The target is the flavodoxin-like domain-containing protein of Parasutterella excrementihominis.

Target sequence: MFGRRIFLLGAAYFMVGFTRPSGAAESRTLVAFFSRLPEMPFGADAVTHATASTGNVEEAAKTIGTLTGADLYAIRSSRKYPVLHRQNSIEAKKELDENARPPLSSPSVDLSKYSTVFIGFPIWWYEEPMIVRSFLEKYDWQGKTVIPFCVSMEVGIDRAENNIKRFCKGARVLSGRRFESGQTVRPDEITAWLKTIQKENE

Starting nanobody sequence: EVQLVESGGGLVQPGRSLTLSCAASGFAVDSTVMGWYRQAPGKQRELVAAIGIIGTNYADSVKGRFTISRDNAKNSIYLQMNSLRPEDTALYYCAAYDVSRKKDYWGQGTQVTVSS

Folding the sequences together gives this model.
């Protein structure tokens, strides 16, 4: 009896998902993210024989979404990226050198409903993956607040953040955050970062 | 220990306004997502409005009429309800979600009755 109500509240809030917002008094938040994990099934055997991991980008995106009430949007490529890290690094370099715009396979989103957009991605060759550029170039960013975040082993977000400022013309791009690859993304770190972002946006 | 205490419910005429308050203790209201839910007799509890660290969300039925807000100094959230309708009659609950503990917290509820 008691547990069912608590379960439904938690489930209902987390499962609100892609409810279409409306109303003139409110602008919604979107977390748009690119993660290779749906195209790269991880198991303990594939990584270390001891642990399985989810994509840190997707994990961070879900936590940000929970803490902001945002809708989640997975940026997907119609290309299949290689499972093995080394092979993917080669393909990512090729995309970068060719200045490629891989085709998006994810459904279009109506950005007019969102005033704030988080953009999450892994770092590939010191900056954002080219599929993220495909996404950025598809939409009009005038008047939006854009908040980048990334996952990397050691490379910071500065280069990607500068690129996003150039692609998101007319947007206010706030200070981004890097999360370390291969570590659990802690909710209190995201909470602290979001409080900093809130003050910056005031 | 986390506690959420609602106040401000009552009987009001259609078209009038009411402000609900939720005082929180045991955590900072600006450190997680909080919201207002309502349950009318014989219906399931539904989200009315939510306020995250950044951003707000409203049910379609209340957009443009209701406003959720936060006062960090009083460690409280509010629901300003304007242009009230009979169908807004319900028991209104304040709720918070603790992401670190993966646990929901609820107040006891405050009754809002909109009747002529």
């Amino acid at each position: 009896m008691f547990g069912r109500r608590i379960f439904l509240l938690g489930a209902a809030y987390f499962m609100v998902g892609f409810t279409r917002p409306s109303g003139a008094a409110e602008s919604r938040t979107l977390v748009a993210f690119f993660s290779r994990l749906p195209e790269m099934p991880f198991g303990a055997d594939a990584v270390t024989h001891a642990t399985a991991s989810t994509g840190n980008v997707e994990e961070a995106a879900k936590t940000i979404g929970t803490l902001t009430g945002a809708d989640l949007y997975a940026i997907r490529s119609s290309r299949k990226y290689p499972v093995l890290h080394r092979q993917n690094s080669i393909e990512a370099k090729k995309e970068l050198d060719e200045n490629a715009r891989p085709p998006l396979s994810s459904p279009s989103v109506d950005l007019s409903k969102y005033s704030t957009v988080f953009i999450g991605f892994p770092i590939w060759w010191y900056e954002e993956p080219m599929i993220v550029r495909s996404f950025l170039e598809k939409y009009d960013w005038q008047g939006k607040t854009v908040i980048p975040f990334c996952v990397s082993m050691e490379v910071g977000i500065d280069r990607a953040e500068n690129n996003i400022k150039r692609f998101c013309k007319g947007a206010r791009v706030l200070s981004g955050r890097r999360f370390e690859s291969g570590q659990t993304v802690r909710p209190d770190e995201i909470t602290a970062w979001l409080k900093t972002i809130q003050k910056e946006n005031e | 220990e986390v506690q959420l205490v609602e106040s401000g419910g009552g009987l009001v005429q259609p078209g009038r306004s009411l402000t609900l308050s939720c005082a929180a203790s045991g955590f900072a209201v600006d450190s997680t997502v909080m919201g207002w839910y309502r349950q009318a007799p014989g219906k399931q509890r539904e989200l009315v409005a939510a306020i995250g660290i950044i951003g707000t969300n409203y049910a379609d039925s209340v957009k443009g009429r209701f406003t959720i807000s936060r006062d960090n100094a009083k460690n409280s959230i509010y629901l300003q309800m304007n242009s009230l309708r009979p169908e807004d009659t319900a028991l209104y609950y304040c709720a918070a979600y603790d992401v670190s503990r993966k646990k929901d917290y609820w107040g006891q509820g405050t009754q809002v009755t909109v009747s002529s």

All structures here are predicted, and each effect on binding is judged from the modelled interface rather than measured.

## Round 1

Binder V33 rests against target Y13, binder I54 against target I197, and binder D104 grazes target L9. What does V33D + I54S + D104I do?

Prediction: The variant is a poorer predicted binder, with no reliable placement on the target. Making two hydrophobic contact residues polar is a likely cause.

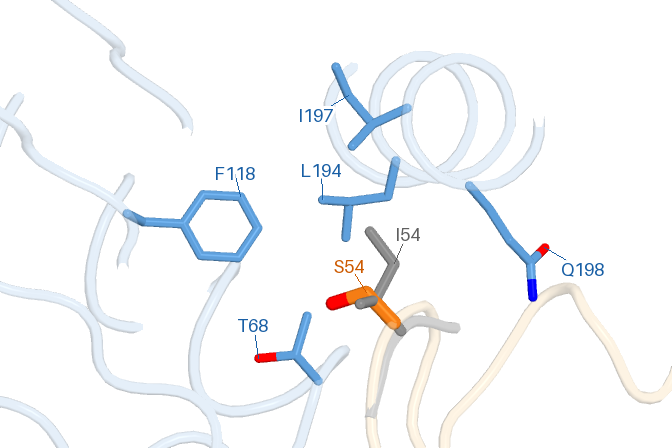
I54S is overlaid on the parent pose near target L194, I197 and Q198, with the old side chain gray, the new one orange and target residues blue. In every panel, a dashed line is a polar contact in that particular model; the text follows the consensus of the predictions, so the two can differ.

## Round 2

Binder D30 forms a salt bridge with target K195, while binder G55 lightly touches target T29 and T68. How does D30E + G55D fare?

Prediction: The pair is expected to reduce affinity, and no dependable complex emerges. Glutamate keeps the charge but alters its reach, and aspartate may crowd a spot where glycine fits.

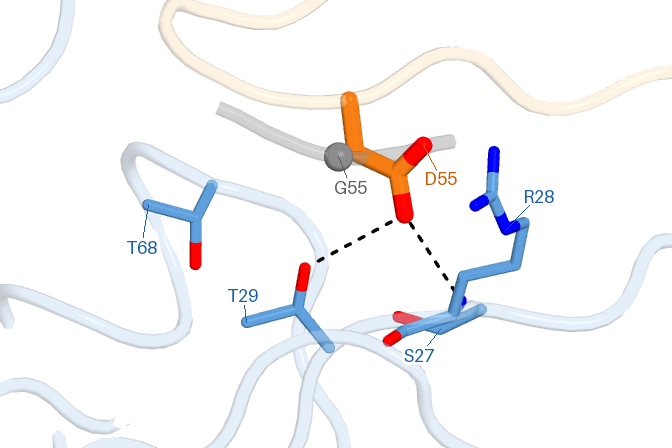
G55D is shown with target S27, R28, T29 and T68.

## Round 3

Binder I53 hydrogen-bonds through its backbone to target L67 and Q198 and lies against L67, T191, L194 and K195. Binder I54 meets target I197, and binder Y105 has no lasting contact. What follows from I53T + I54F + Y105L?

Prediction: A poorer predicted binder results. Its pose is uncertain, but threonine offers less nonpolar surface, and phenylalanine may fit awkwardly beside it.

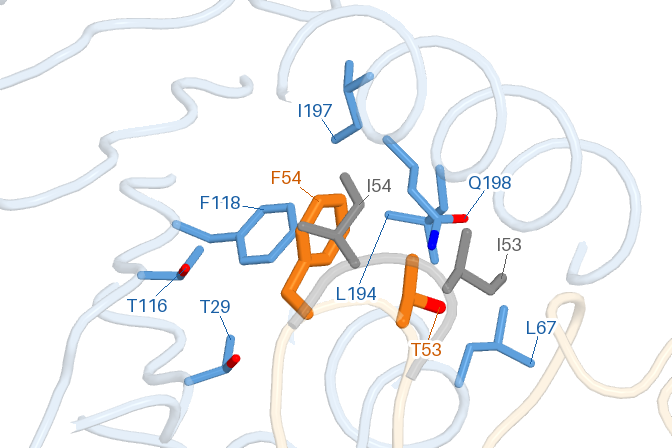
I53T + I54F appears among target L67, F118, L194 and I197.

## Round 4

Binder T32 brushes target L67, binder I54 contacts target I197, and binder K103 has no regular partner. What is the effect of T32V + I54L + K103R?

Prediction: These changes are expected to reduce affinity, conservative as they are, and the binder cannot be placed reliably. Isoleucine's branching may matter at position 54, though the other changes could be responsible.

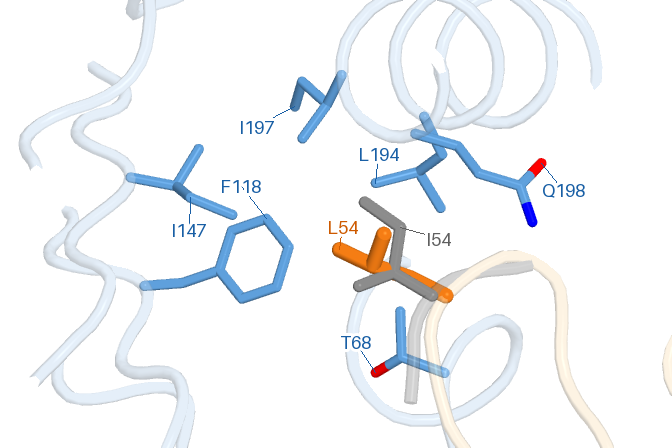
I54L is drawn with target F118, I147, L194 and I197.

## Round 5

Binder I53 and I54 together cover target L67 and the helix face from T191 to Q198. How does I53L + I54P compare with the parent sequence?

Prediction: It is a poorer predicted binder, lacking a trustworthy pose. Proline may distort the CDR2 backbone that bonds to target L67, while leucine reshapes the adjoining surface.

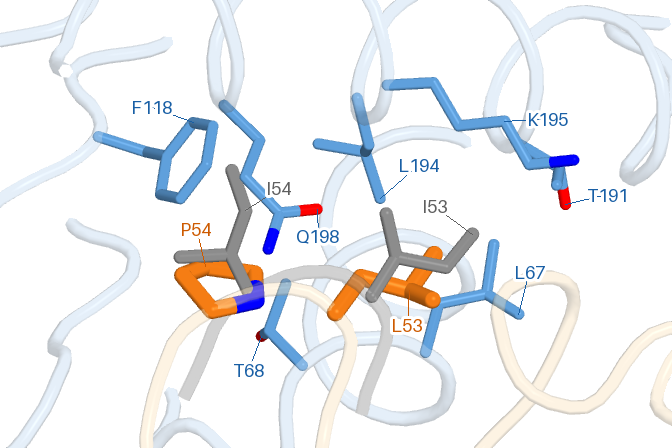
I53L + I54P is shown beside target L67, T191, L194 and Q198.

## Round 6

Binder I53 sits between target L67 and L194, binder Y58 makes no consistent contact, and binder V99 leans on target T66, L67 and P187. What happens with I53S + Y58I + V99F?

Prediction: Reduced affinity is expected, and the binding position is unresolved. Serine probably gives up hydrophobic packing, and phenylalanine may be too bulky at position 99.

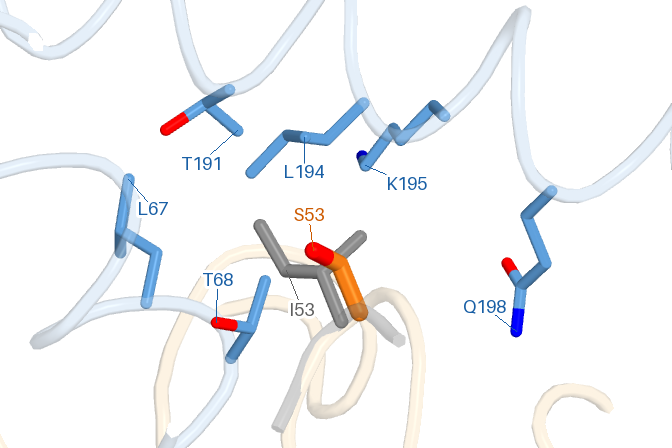
I53S is overlaid on the parent pose near target L67, T191, L194 and K195.

## Round 7

The parent sequence is still the starting one. Binder S31 skims target L67, T191 and K195, and binder G52 skims target L67 and T68. What does S31D + G52F do?

Prediction: This is a far better predicted binder, and it becomes the parent sequence. Binder D31 forms a salt bridge with target K195, and binder F52 lies across target L67, T68 and G69. As the pose adjusts, binder V33 gains target L67 and binder I54 gains target L194. Pairing a charge and filling space with a ring both plausibly help, but their shares cannot be separated.

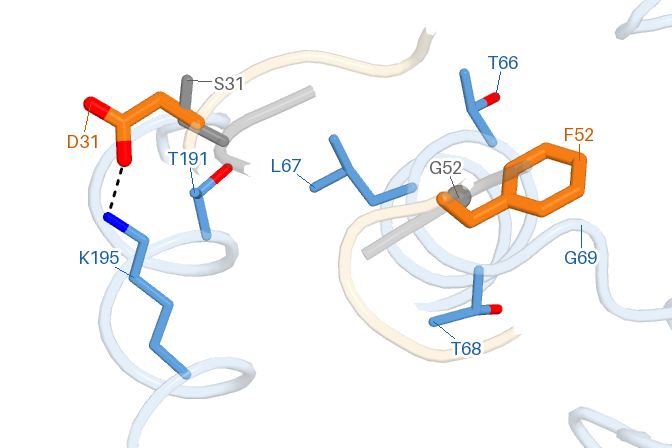
S31D + G52F appears with target L67, T68, G69 and K195.

## Round 8

Binder V33 now nestles against target F18 and L67, while binder D104 just reaches target G17. How does V33M + D104M fare?

Prediction: The pair is expected to reduce affinity greatly. The binder moves, with its M33 against target F14, T66 and L67, its M104 against F14 and its A50 against F18. These new contacts do not explain the loss, though longer side chains may displace a better fit.

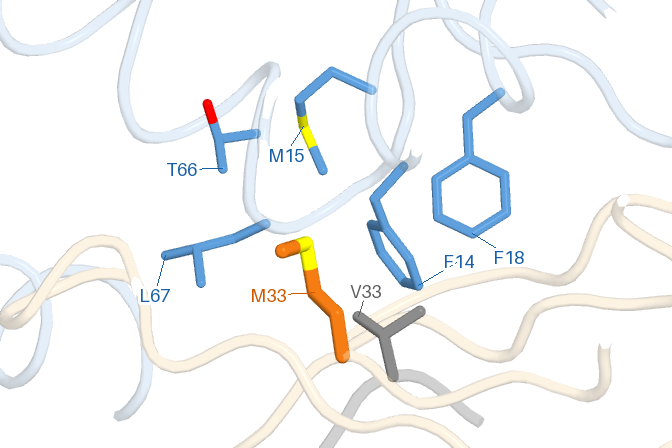
V33M is drawn with target F14, F18, T66 and L67.

## Round 9

Binder V33 contacts target F18 and L67, and its neighbour M34 has only a glancing contact with target F18. What comes of V33W + M34V?

Prediction: The result is a much poorer predicted binder. In an altered pose, binder W33 meets target P21 and binder V34 has no stable partner. Binder I53 gains target K195, while binder V99 loses target T66. Tryptophan is probably too large for valine's place.

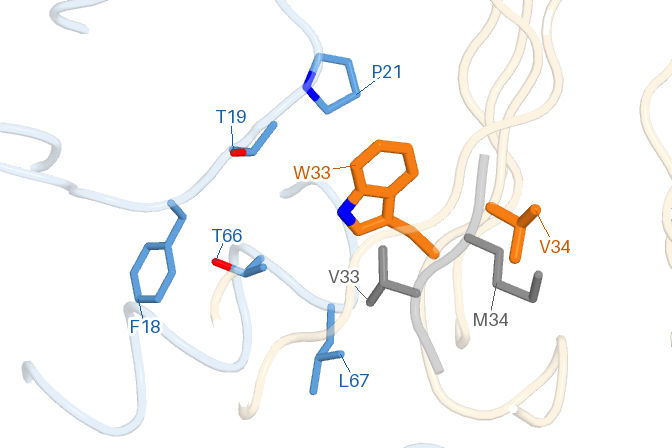
V33W + M34V is shown near target F18, P21 and L67.

## Round 10

Binder G35 grazes target F18, and binder Y58 shares a backbone hydrogen bond with target A25. What is the effect of G35T + Y58G?

Prediction: Predicted affinity is about the same, and the parent sequence stays. The binder repositions so that its T35 has no persistent contact, its G58 brushes target P21 and its V99 leaves target T66. The tyrosine and its backbone bond appear dispensable here.

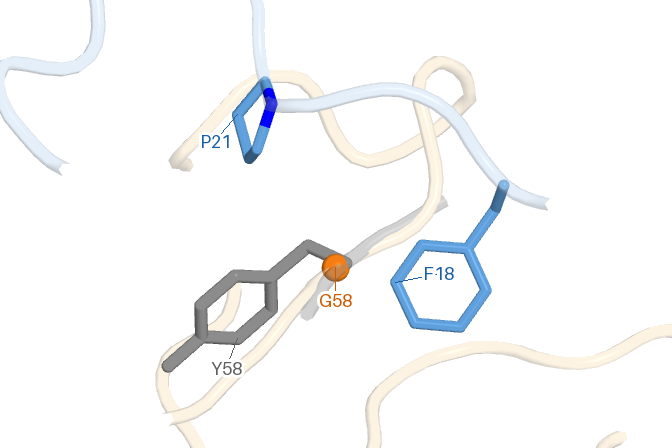
Y58G is shown near target F18 and P21, with the parent binder overlaid on the new pose.

## Round 11

Binder F52 covers target L67 to G69, binder I53 holds target L67, T191 and L194, and binder I54 meets target L194, I197 and Q198. What does F52G + I53L + I54W do?

Prediction: A large reduction in affinity is expected, with no credible pose. Removing the ring while reshaping both isoleucines probably dismantles the hydrophobic fit of CDR2.

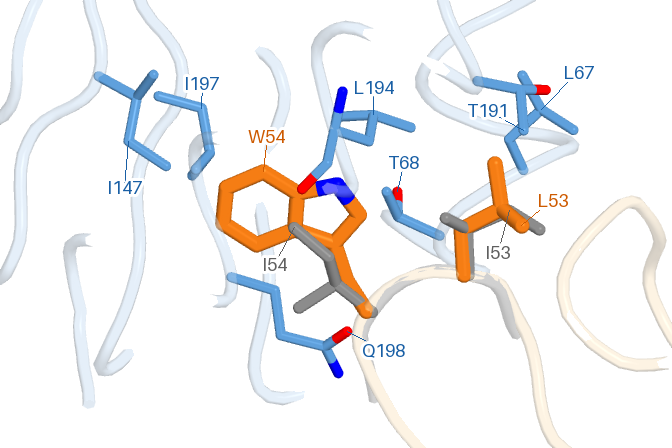
I53L + I54W is overlaid on the parent pose among target L67, L194, I197 and Q198.

## Round 12

Binder V33 rests on target F18 and L67. Binder A59 makes faint contact with target G23 and A24, as binder S100 does with target P187. How does V33S + A59E + S100M compare?

Prediction: It is a poorer predicted binder. Binder S33 hydrogen-bonds to the target T66 backbone, binder M100 lies on target P187 and D188, and binder E59 finds no steady partner. The pose moves, with target T191 passing from binder I53 to D31 and target T66 losing binder V99. The new bond may not repay valine's lost packing.

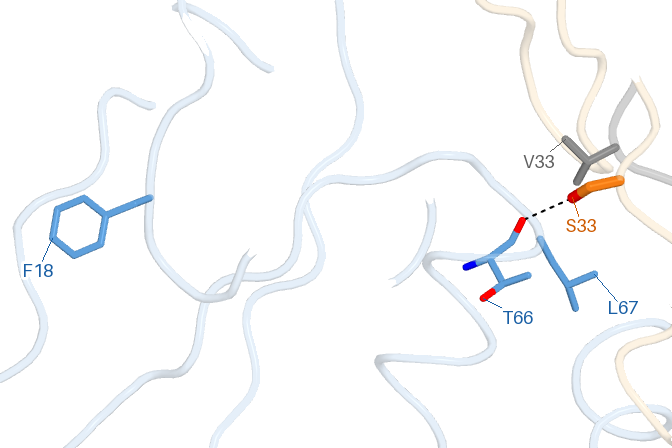
V33S appears with target F18, T66 and L67.

## Round 13

Binder F52 spans target L67, T68 and G69, while binder S100 scarcely reaches target P187. What follows from F52N + S100L?

Prediction: The changes are expected to reduce affinity sharply, leaving the complex poorly defined. Small, polar asparagine probably cannot replace the ring's broad contact, although leucine may contribute to the loss.

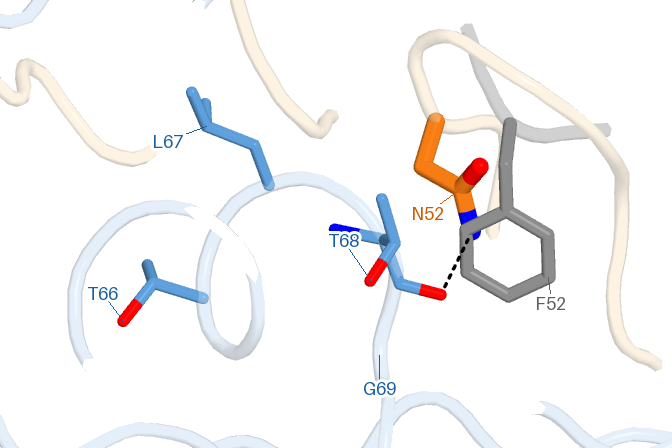
F52N is drawn beside target T66, L67, T68 and G69.

## Round 14

Binder D31 pairs with target K195, binder F52 covers target L67 to G69, and binder V99 touches target T66, L67 and P187. What happens with D31S + F52N + V99A?

Prediction: This variant is a far poorer predicted binder and has no reliable pose. Losing the salt bridge and the aromatic contact together is a plausible reason.

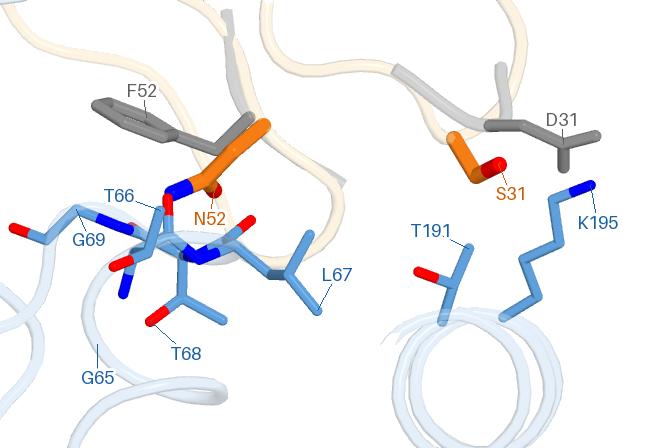
D31S + F52N is overlaid on the parent pose near target L67, T68, G69 and K195.

## Round 15

Binder D30 lies against target K195 in a salt bridge. Binder G35 skims target F18, and binder N57 skims target R20 and A25. How does D30W + G35L + N57Y fare?

Prediction: Greatly reduced affinity is expected. The binder shifts, its L35 meeting target L9, while its W30 and Y57 only graze target K195 and F18, respectively. The lost charge pair may be to blame, as may the added bulk.

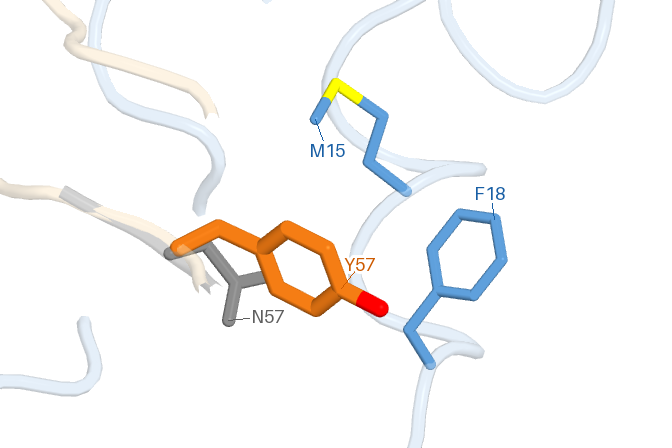
N57Y is shown near target M15 and F18, with the parent binder overlaid on the new pose.

## Round 16

Binder F52 sits over target L67 to G69, and binder I54 against target L194, I197 and Q198. What is the effect of F52N + I54L?

Prediction: The pair gives a much poorer predicted binder, whose placement is uncertain. Every variant that replaces F52 fares this way, which points to the ring, though none changes it alone.

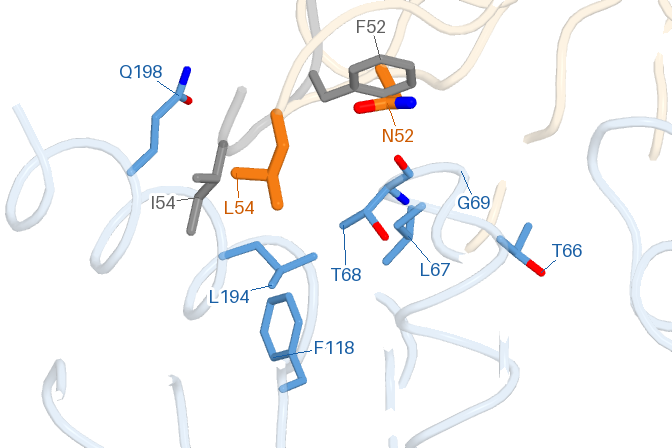
F52N + I54L appears with target L67, T68, G69, L194 and Q198.

## Round 17

Binder T32 has no lasting contact, binder N57 brushes target R20 and A25, and binder V99 leans on target T66, L67 and P187. What does T32W + N57K + V99A do?

Prediction: These changes are expected to enhance affinity, and all three are kept. Binder K57 lies against target G69 and hydrogen-bonds to its backbone, binder A99 retains target P187, and binder W32 has no consistent partner. In the adjusted pose, binder Y37 gains target F14, and binder A50 and F52 gain target F18. Lysine's reach and alanine's small size may allow a closer fit, but no single change can be credited.

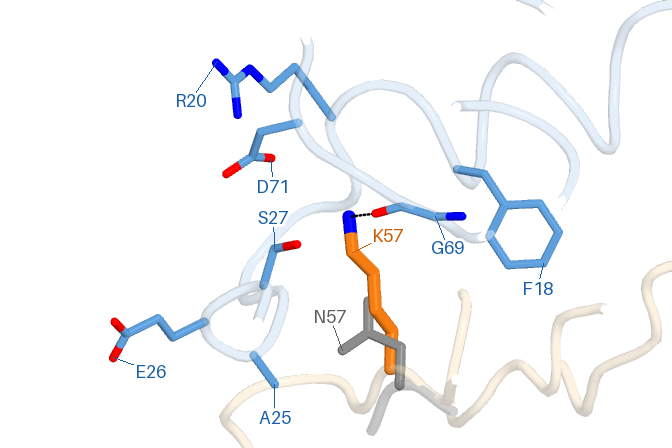
N57K is drawn with target R20, A25, E26, G69 and D71.

## What the predictions favor

The best design overall carries S31D + T32W + G52F + N57K + V99A. It is a far better predicted binder than the start, with a confidently modelled interface.

Final sequence: EVQLVESGGGLVQPGRSLTLSCAASGFAVDDWVMGWYRQAPGKQRELVAAIFIIGTKYADSVKGRFTISRDNAKNSIYLQMNSLRPEDTALYYCAAYDASRKKDYWGQGTQVTVSS

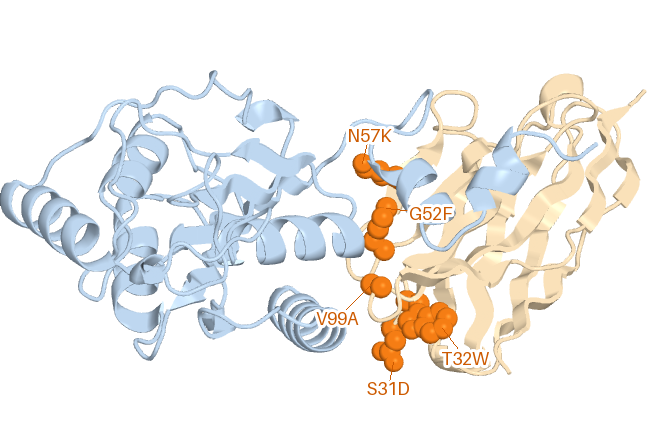
The final complex shows the target in pale blue and the binder in pale orange, with side chains that differ from the start as orange spheres.

The predictions favor a hydrophobic CDR2, with an aromatic ring at binder position 52 against target F18 and L67 to G69. Isoleucines at binder positions 53 and 54 meet the target helix around L194, and the backbone at 53 bonds to target L67. Aspartates at binder positions 30 and 31 pair with target K195, while lysine at 57 reaches the target G69 backbone.

Compact nonpolar side chains suit binder position 33, against target F14, F18 and L67, and position 99, against target P187. Binder Y37, L47, A50, A95 and Y97 complete the cover over target F14 and F18.

Judging from changes made in combination, the predictions argue against removing the ring at 52, replacing either isoleucine, putting bulky or polar residues at 33, or giving up the acidic partners of target K195.